# Side-chain edits in a nanobody against a bacterial EndoU protein

The target is an EndoU nuclease domain-containing protein from Bacillota, and the sequence here may be just one domain of it. The site combined β-strands, carrying both charged and hydrophobic side chains, with neighbouring loops. Every binding outcome below was predicted from a computed model of the complex, so neither structures nor affinities were measured.

Target sequence: MEKKILEGQRKSPTKNEVIGGHSSSINNNNSNFSVEELSINPDSTKNVKFIKDLQDGNISKIKKSTVFPDSWNDSKIIDSIKNVGESPAISVRQRDGATWHRQIIDGVEIDVIKIGDNVISGYPTGKVNAPKPSGF

Starting nanobody: EVQLVESGGGLVQPGGSLTLSCAASGFTVGDYAMAWYRQAPGKKRELVAAIYDDGDTLYMDSVKGRFTISRDNAKNSVYLQMNSLRAEDTAVYYCARGKSGGGGKKSWGQGTLVTVSS

Modelled complex:
């Protein structure tokens, strides 16, 4: 969960697609990533394209992502996601029972998706009152 | 055998333009991620731009808006159009192939020198 949210991970062992990747450590000072900054949002989150170097020597496909502000370290990101996930669910997705949670933490709007008590996704929306996630 | 041959480097004034070419053999460029890297003296080799098999691209912020990566599948070649060149663009430029669909190592050309000097 934390590695996927923070650094992203392969969608499957044989694919070069990456899911997740929202840490502020996804920048060009990190040798695991090559990053193109598309825009900076008013809440200091950033919209980026990135390529991740994979453990087998491949490079990933290009991933578009919104990353947390540079001032947020990984501990703050994870603690904030956990706090948002402890808030009351806004809605429940019918096909799998997932719950959607949203709060603003230090000016950043954060979506958290859970199945039961397990966080399966956590990311900054980069907006204020962003559209609801697909299926909610 | 995979080979990548870069060409088109040279001496150019600030604000000038160059087109770098990468002729590939031993594989089809359209099946792979292809990229340009550069290395200035005393610095690490850095990505400049990439183009993927689906046509998607990535540019480093230092070149975005000035450089364009493209490919010509009929000529099995990859290009870097460099406009509005600056002194900090001075480097040896390398063409590289990523592996499509799985593991493997990058393949590199020998490089072509670009010098931007007044």

Numbering runs sequentially along each chain, with no antibody scheme, and edits always refer to the binder. Each variant was built from and compared with the current lead, initially the starting nanobody.

## CDR2 and the base of CDR3

Y52W replaced a CDR2 tyrosine that lay against target Ile51, Ser60, Lys61 and Ile62 and hydrogen-bonded to the Ser60 backbone. The variant was predicted to bind less tightly than the current lead. Tryptophan kept most of the packing and reached target Ile59, but lost Ser60, suggesting that a larger ring could not make up for the hydrogen bond.

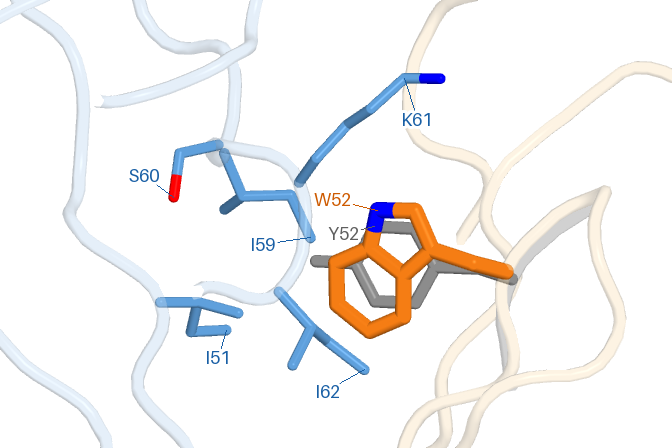
Y52W, with the old side chain in gray, the new one in orange, and target Ile51 and Ile59 through Ile62 in blue. Each close-up shows one of several predicted models, with close polar atoms joined by dashes; the discussion ignores those that don't recur across predictions.

A50M/Y52W/L58Y/K106M changed Tyr52 along with Leu58, which nestled among target Glu36, Lys49, Phe50, Ile51 and Ile62. Binder Ala50 and Lys106 only grazed target Ile51 and Ile59, respectively. The binder bearing these edits engaged the target far less tightly in the prediction. No reliable pose emerged, though three enlarged CDR2 side chains may have crowded the interface.

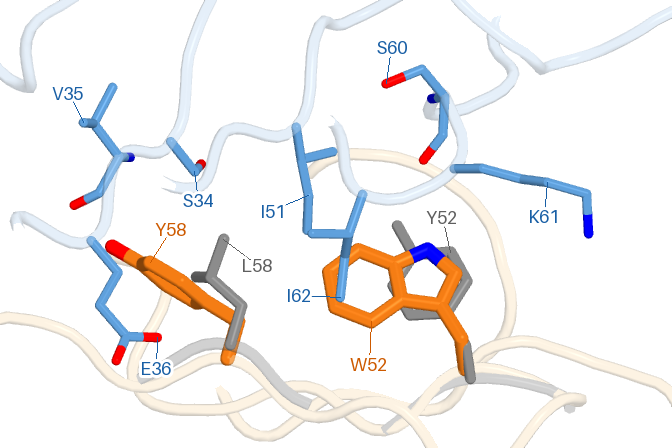
Y52W and L58Y, laid onto the earlier design's pose, near target Glu36, Ile51, Ser60 and Ile62.

G98A added a methyl group to a CDR3 glycine that had no lasting target contact. With G98A, the binder was expected to bind more tightly, and it became the current lead. Ala98 rested on target Ile59, while the backbone of binder Lys99 gained a hydrogen bond to target Asn16. The methyl probably covered hydrophobic surface and may also have steadied the loop.

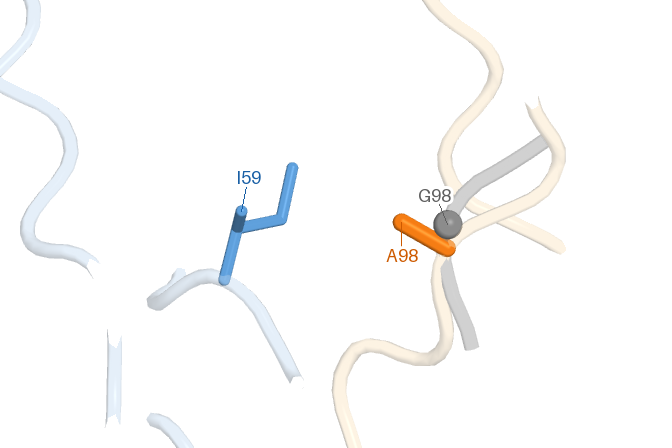
G98A beside target Ile59.

## The strand-facing edge and the CDR3 tip

L58D/Y59E put acids in place of the extensively packed Leu58 and of Tyr59, whose backbone bonded to target Glu36. Predicted affinity fell sharply. The binder could not be placed with confidence, but a likely problem was negative charge next to target Glu36, where a hydrophobic side chain had been sheltered.

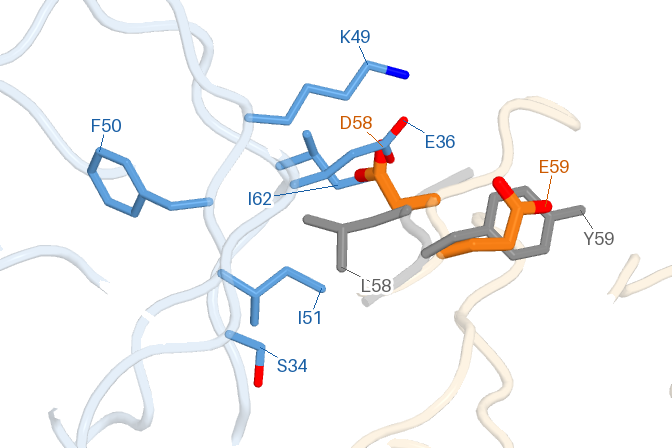
L58D/Y59E, laid onto the earlier design's pose, near target Glu36, Lys49, Phe50 and Ile51.

D56L/L58Y changed the same leucine plus binder Asp56, which formed a salt bridge with target Lys49 and touched target Ile62. This variant was predicted to bind far less tightly than the current lead. It gave no dependable pose, so the missing charge, the bulkier ring or both could have been responsible.

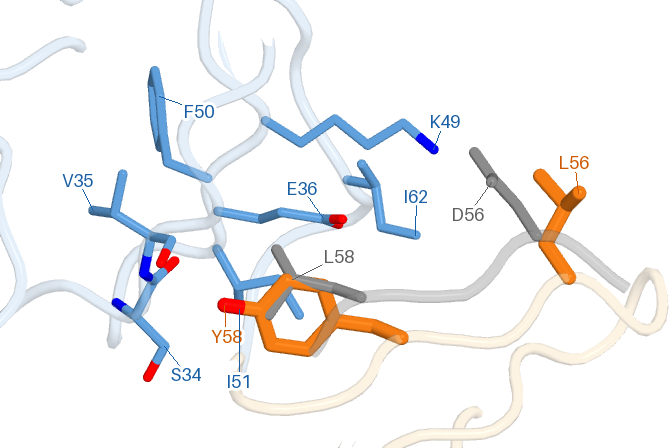
D56L/L58Y with target Glu36, Lys49, Phe50, Ile51 and Ile62.

G102E/G103A altered two CDR3 glycines. Both brushed target Asn58, and the first also skimmed target Arg10, Thr14 and Asn16. The binder bearing this pair was modelled to engage about as tightly as the current lead, which stayed in place. Glu102 bonded to target Asn58 through its backbone, so the new charge apparently added little.

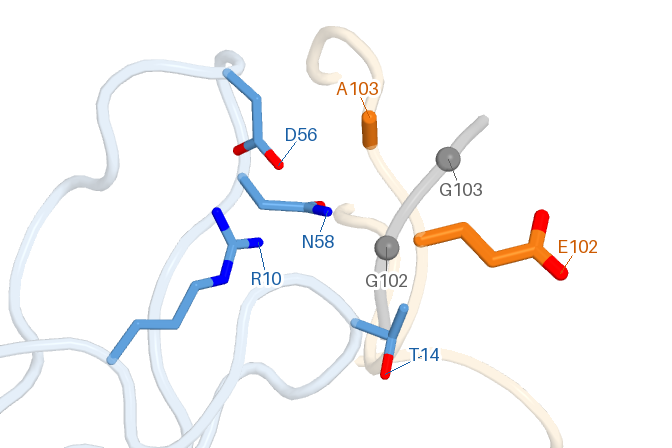
G102E/G103A with target Arg10, Thr14, Asp56 and Asn58.

D56M/Y59K replaced the aspartate paired with target Lys49 and the tyrosine bonded to target Glu36. With these edits, the binder was expected to bind less tightly. Met56 still touched target Ile62 and Lys59 kept the backbone bond, but the salt bridge disappeared, as did packing against target Ser34. The lost charge pair was a plausible cause, although neither edit was tested alone.

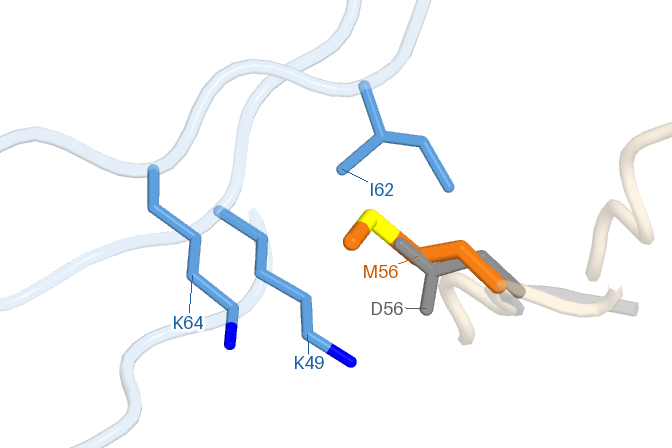
D56M with target Lys49, Ile62 and Lys64.

T57V/G102P changed CDR2 Thr57, whose backbone bonded to target Lys49, and the lightly engaged Gly102. Predicted affinity rose, and this became the current lead. Val57 kept the bond and Pro102 made no persistent contact, so the contacts did not explain the gain. Proline may have limited the flexibility of this glycine-rich loop.

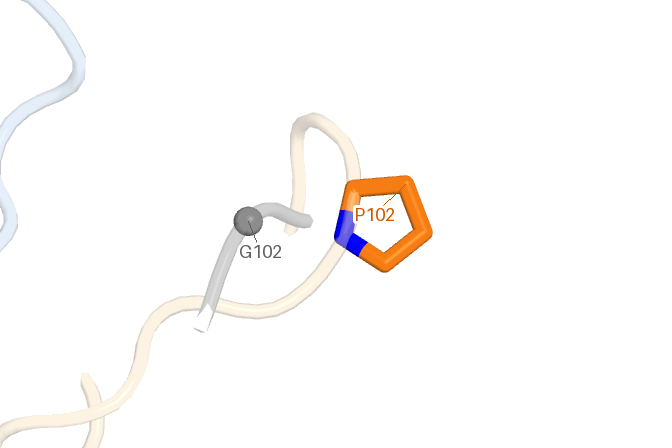
G102P, with the old binder laid onto the new pose and no target residue close enough to draw.

G101D placed an acid at a CDR3 position with no regular target partner. The variant was predicted to bind about as well as the current lead and was not kept. The Asp101 backbone bonded to target Asn58, and binder Pro102 met target Arg10, but the added contacts brought no evident benefit.

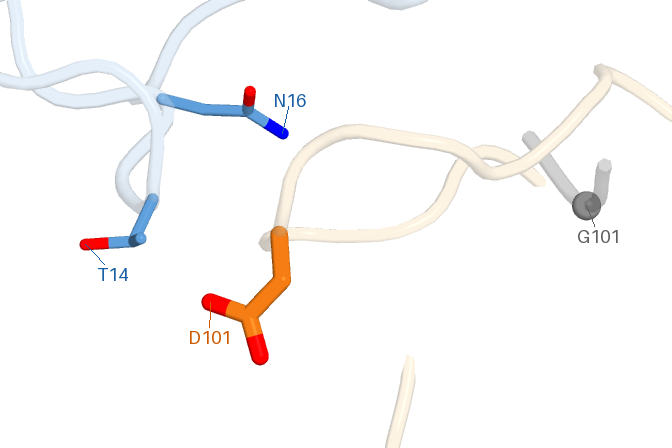
G101D near target Thr14 and Asn16, with the old binder laid onto the new pose.

## Around target Lys49, Ile51 and Ile62

A50N/Y52L/V57K/Y59N changed the alanine near target Ile51, the tyrosine bonded to target Ser60, and the residues whose backbones held target Lys49 and Glu36. The binder bearing them engaged far less tightly in the prediction. Both backbone bonds survived and Asn50 met target Ile51, but Leu52 reached only target Lys61 and Ile62. Binder Asp56 lost its salt bridge, while binder Asp54 gained one with target Lys61. Losing the ring at position 52 probably contributed.

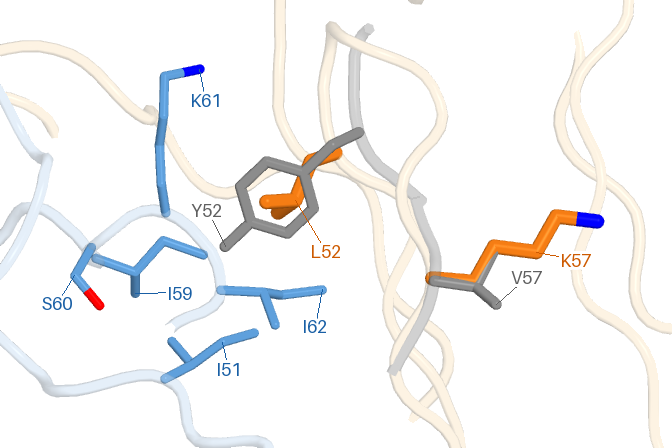
Y52L and V57K with target Ile51 and Ile59 through Ile62.

V57L/L58Y/K99N/S100M altered Val57 and Leu58 along the target strands, plus Lys99, whose backbone bonded to target Asn58, and Ser100, which grazed it. With these edits, the binder was expected to bind far less tightly. Tyr58 packed only against target Ser34 and Ile51, and CDR2 lost its bonds to target Lys49 and Glu36. The ring may have pushed this edge out of position, outweighing new backbone bonds from binder Ala98 and Met100.

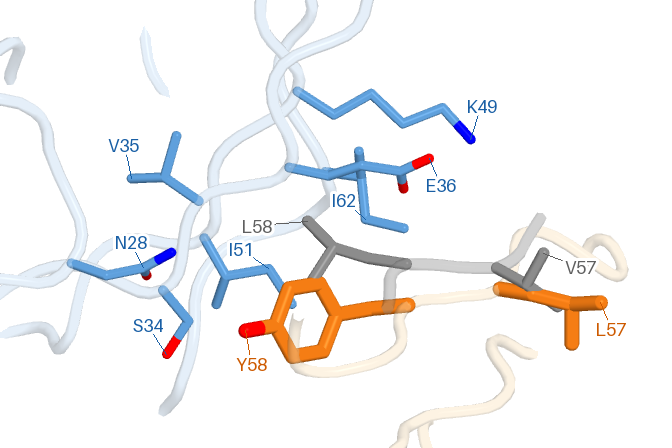
V57L and L58Y with target Ser34, Glu36, Lys49, Ile51 and Ile62.

Y52K put a flexible, charged chain in place of the ring lying across target Ile51 and Ser60 through Ile62. Predicted affinity dropped steeply. There was no trustworthy pose, but lysine seemed poorly suited to a surface with two isoleucines and the positive charge of target Lys61.

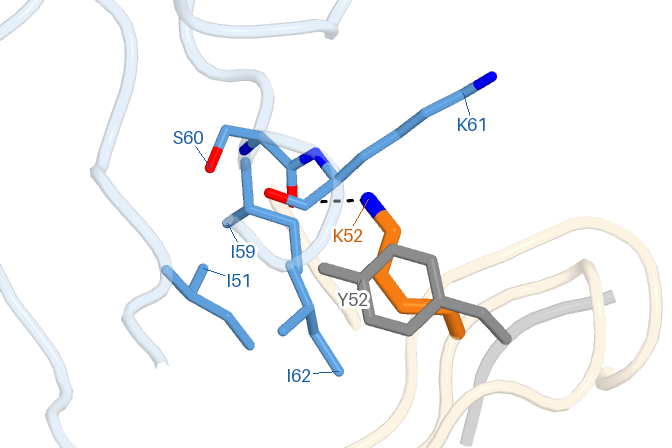
Y52K with target Ile51 and Ile59 through Ile62.

Y52I exchanged that same ring and its hydroxyl for a branched hydrocarbon. The variant was predicted to bind far less tightly than the current lead. Of the tyrosine's partners, Ile52 retained only target Ile62. Hydrophobicity was apparently insufficient without the reach, flat shape and hydrogen bond of tyrosine.

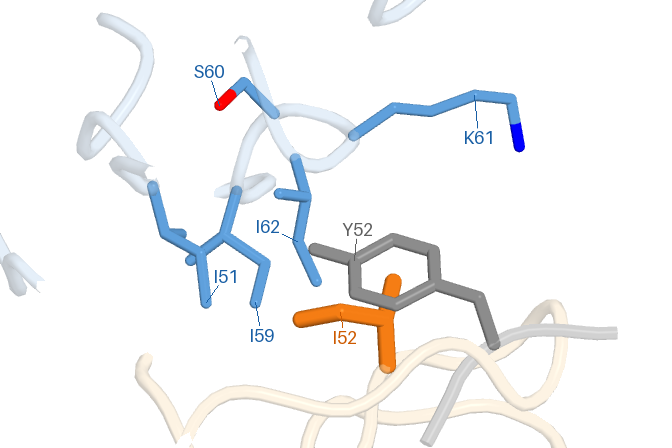
Y52I with target Ile51 and Ile59 through Ile62.

V57Y enlarged the residue whose backbone held target Lys49. The binder bearing it was modelled to engage about as tightly as the current lead, which was retained. Tyr57 made the same bond, consistent with a position that worked mainly through its backbone.

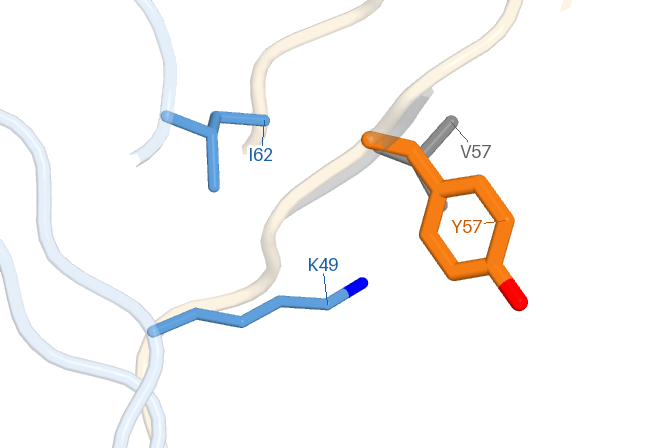
V57Y with target Lys49 and Ile62.

Y52W/V57G/Y59R/S100M changed the binder's partners for target Ser60, Lys49 and Glu36, plus the serine near target Asn58. With this set, the binder was expected to bind far less tightly. Gly57 and Arg59 kept their backbone bonds, but Trp52 again lost target Ser60, Met100 only skimmed target Asn16, and binder Lys99 let go of target Asn58. Extra flexibility from glycine may have compounded the cost of tryptophan.

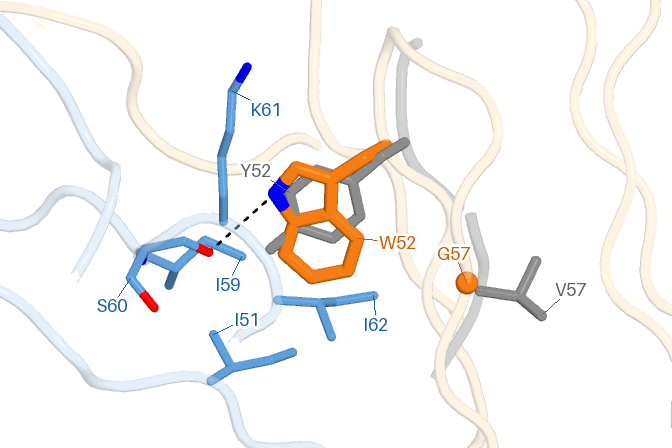
Y52W and V57G with target Ile51 and Ile59 through Ile62.

## CDR3, the target loops and the CDR2 edge

V57T/S100V/P102G/G103P restored threonine opposite target Lys49, replaced the serine grazing target Asn58, and moved the proline one place along a stretch with no stable contacts. Predicted affinity went up, making this the current lead. Thr57 kept its bond and Pro103 settled against target Thr14. New hydrogen bonds ran from the binder backbone: Val100 to target Asn16, Gly102 to target Asn16 and Asn58, and Gly104 to target Asp56 and Asn58. The edits probably reshaped the loop to present its backbone, though none could be credited individually.

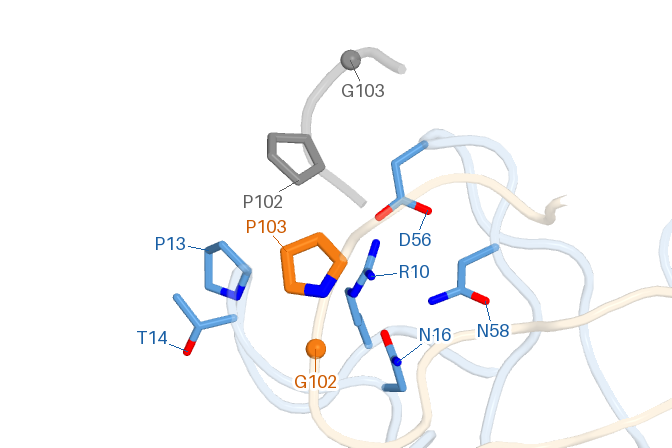
P102G and G103P near target Thr14, Asn16, Asp56 and Asn58, with the old binder laid onto the new pose.

D56S/T57N/P103G/K106Q changed both residues bonded to target Lys49, the proline on target Thr14, and Lys106, which now bonded to the backbone of target Gly57. The variant was predicted to bind far less tightly than the current lead. Asn57 kept its backbone bond, but the salt bridge, proline packing and Lys106 bond vanished, along with the bonds from binder Val100 and Gly102. Both CDRs seemed to have loosened at once.

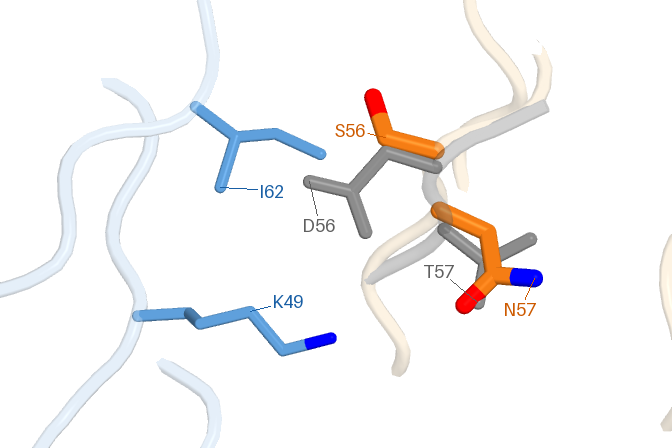
D56S and T57N with target Lys49 and Ile62.

## The whole interface

The best design came from the V57T/S100V/P102G/G103P variant. Because positions 57 and 102 had reverted, it differed from the start only by G98A/S100V/G103P. It was predicted to bind far more tightly than the start, with a confidently modelled interface.

Final nanobody: EVQLVESGGGLVQPGGSLTLSCAASGFTVGDYAMAWYRQAPGKKRELVAAIYDDGDTLYMDSVKGRFTISRDNAKNSVYLQMNSLRAEDTAVYYCARAKVGGPGKKSWGQGTLVTVSS

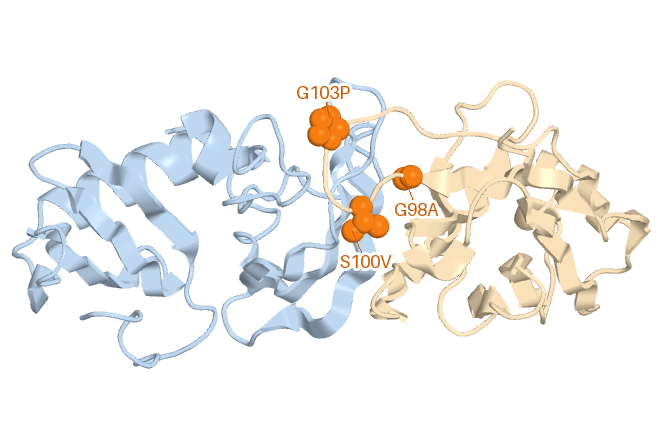
The final complex, with the target pale blue, the binder pale orange, and side chains that differ from the start as orange spheres.

In CDR2, the predictions favored tyrosine at 52 for combined packing and hydrogen bonding, leucine at 58 against the strands, and aspartate at 56 opposite target Lys49. The evidence was cleanest for Tyr52, since the other two were only changed in combinations. Binder positions 57 and 59 bonded through their backbones, and 57 accommodated threonine, valine or tyrosine. In the unedited framework, Leu47 met target Ser34, while binder Asp61 and Lys64 held the target's Glu36–Glu37 segment.

In CDR3, the predictions favored a small hydrophobic alanine at 98 against target Ile59, followed by a loop with Val100, Gly102 and Pro103 that offered its backbone to target Asn16 and Asn58. Acids at 101 or 102 brought no clear gain. The changes to avoid, by these predictions, were replacing Tyr52, even with tryptophan, and combinations that put charge or an aromatic ring at binder position 58 or removed the salt bridge to target Lys49.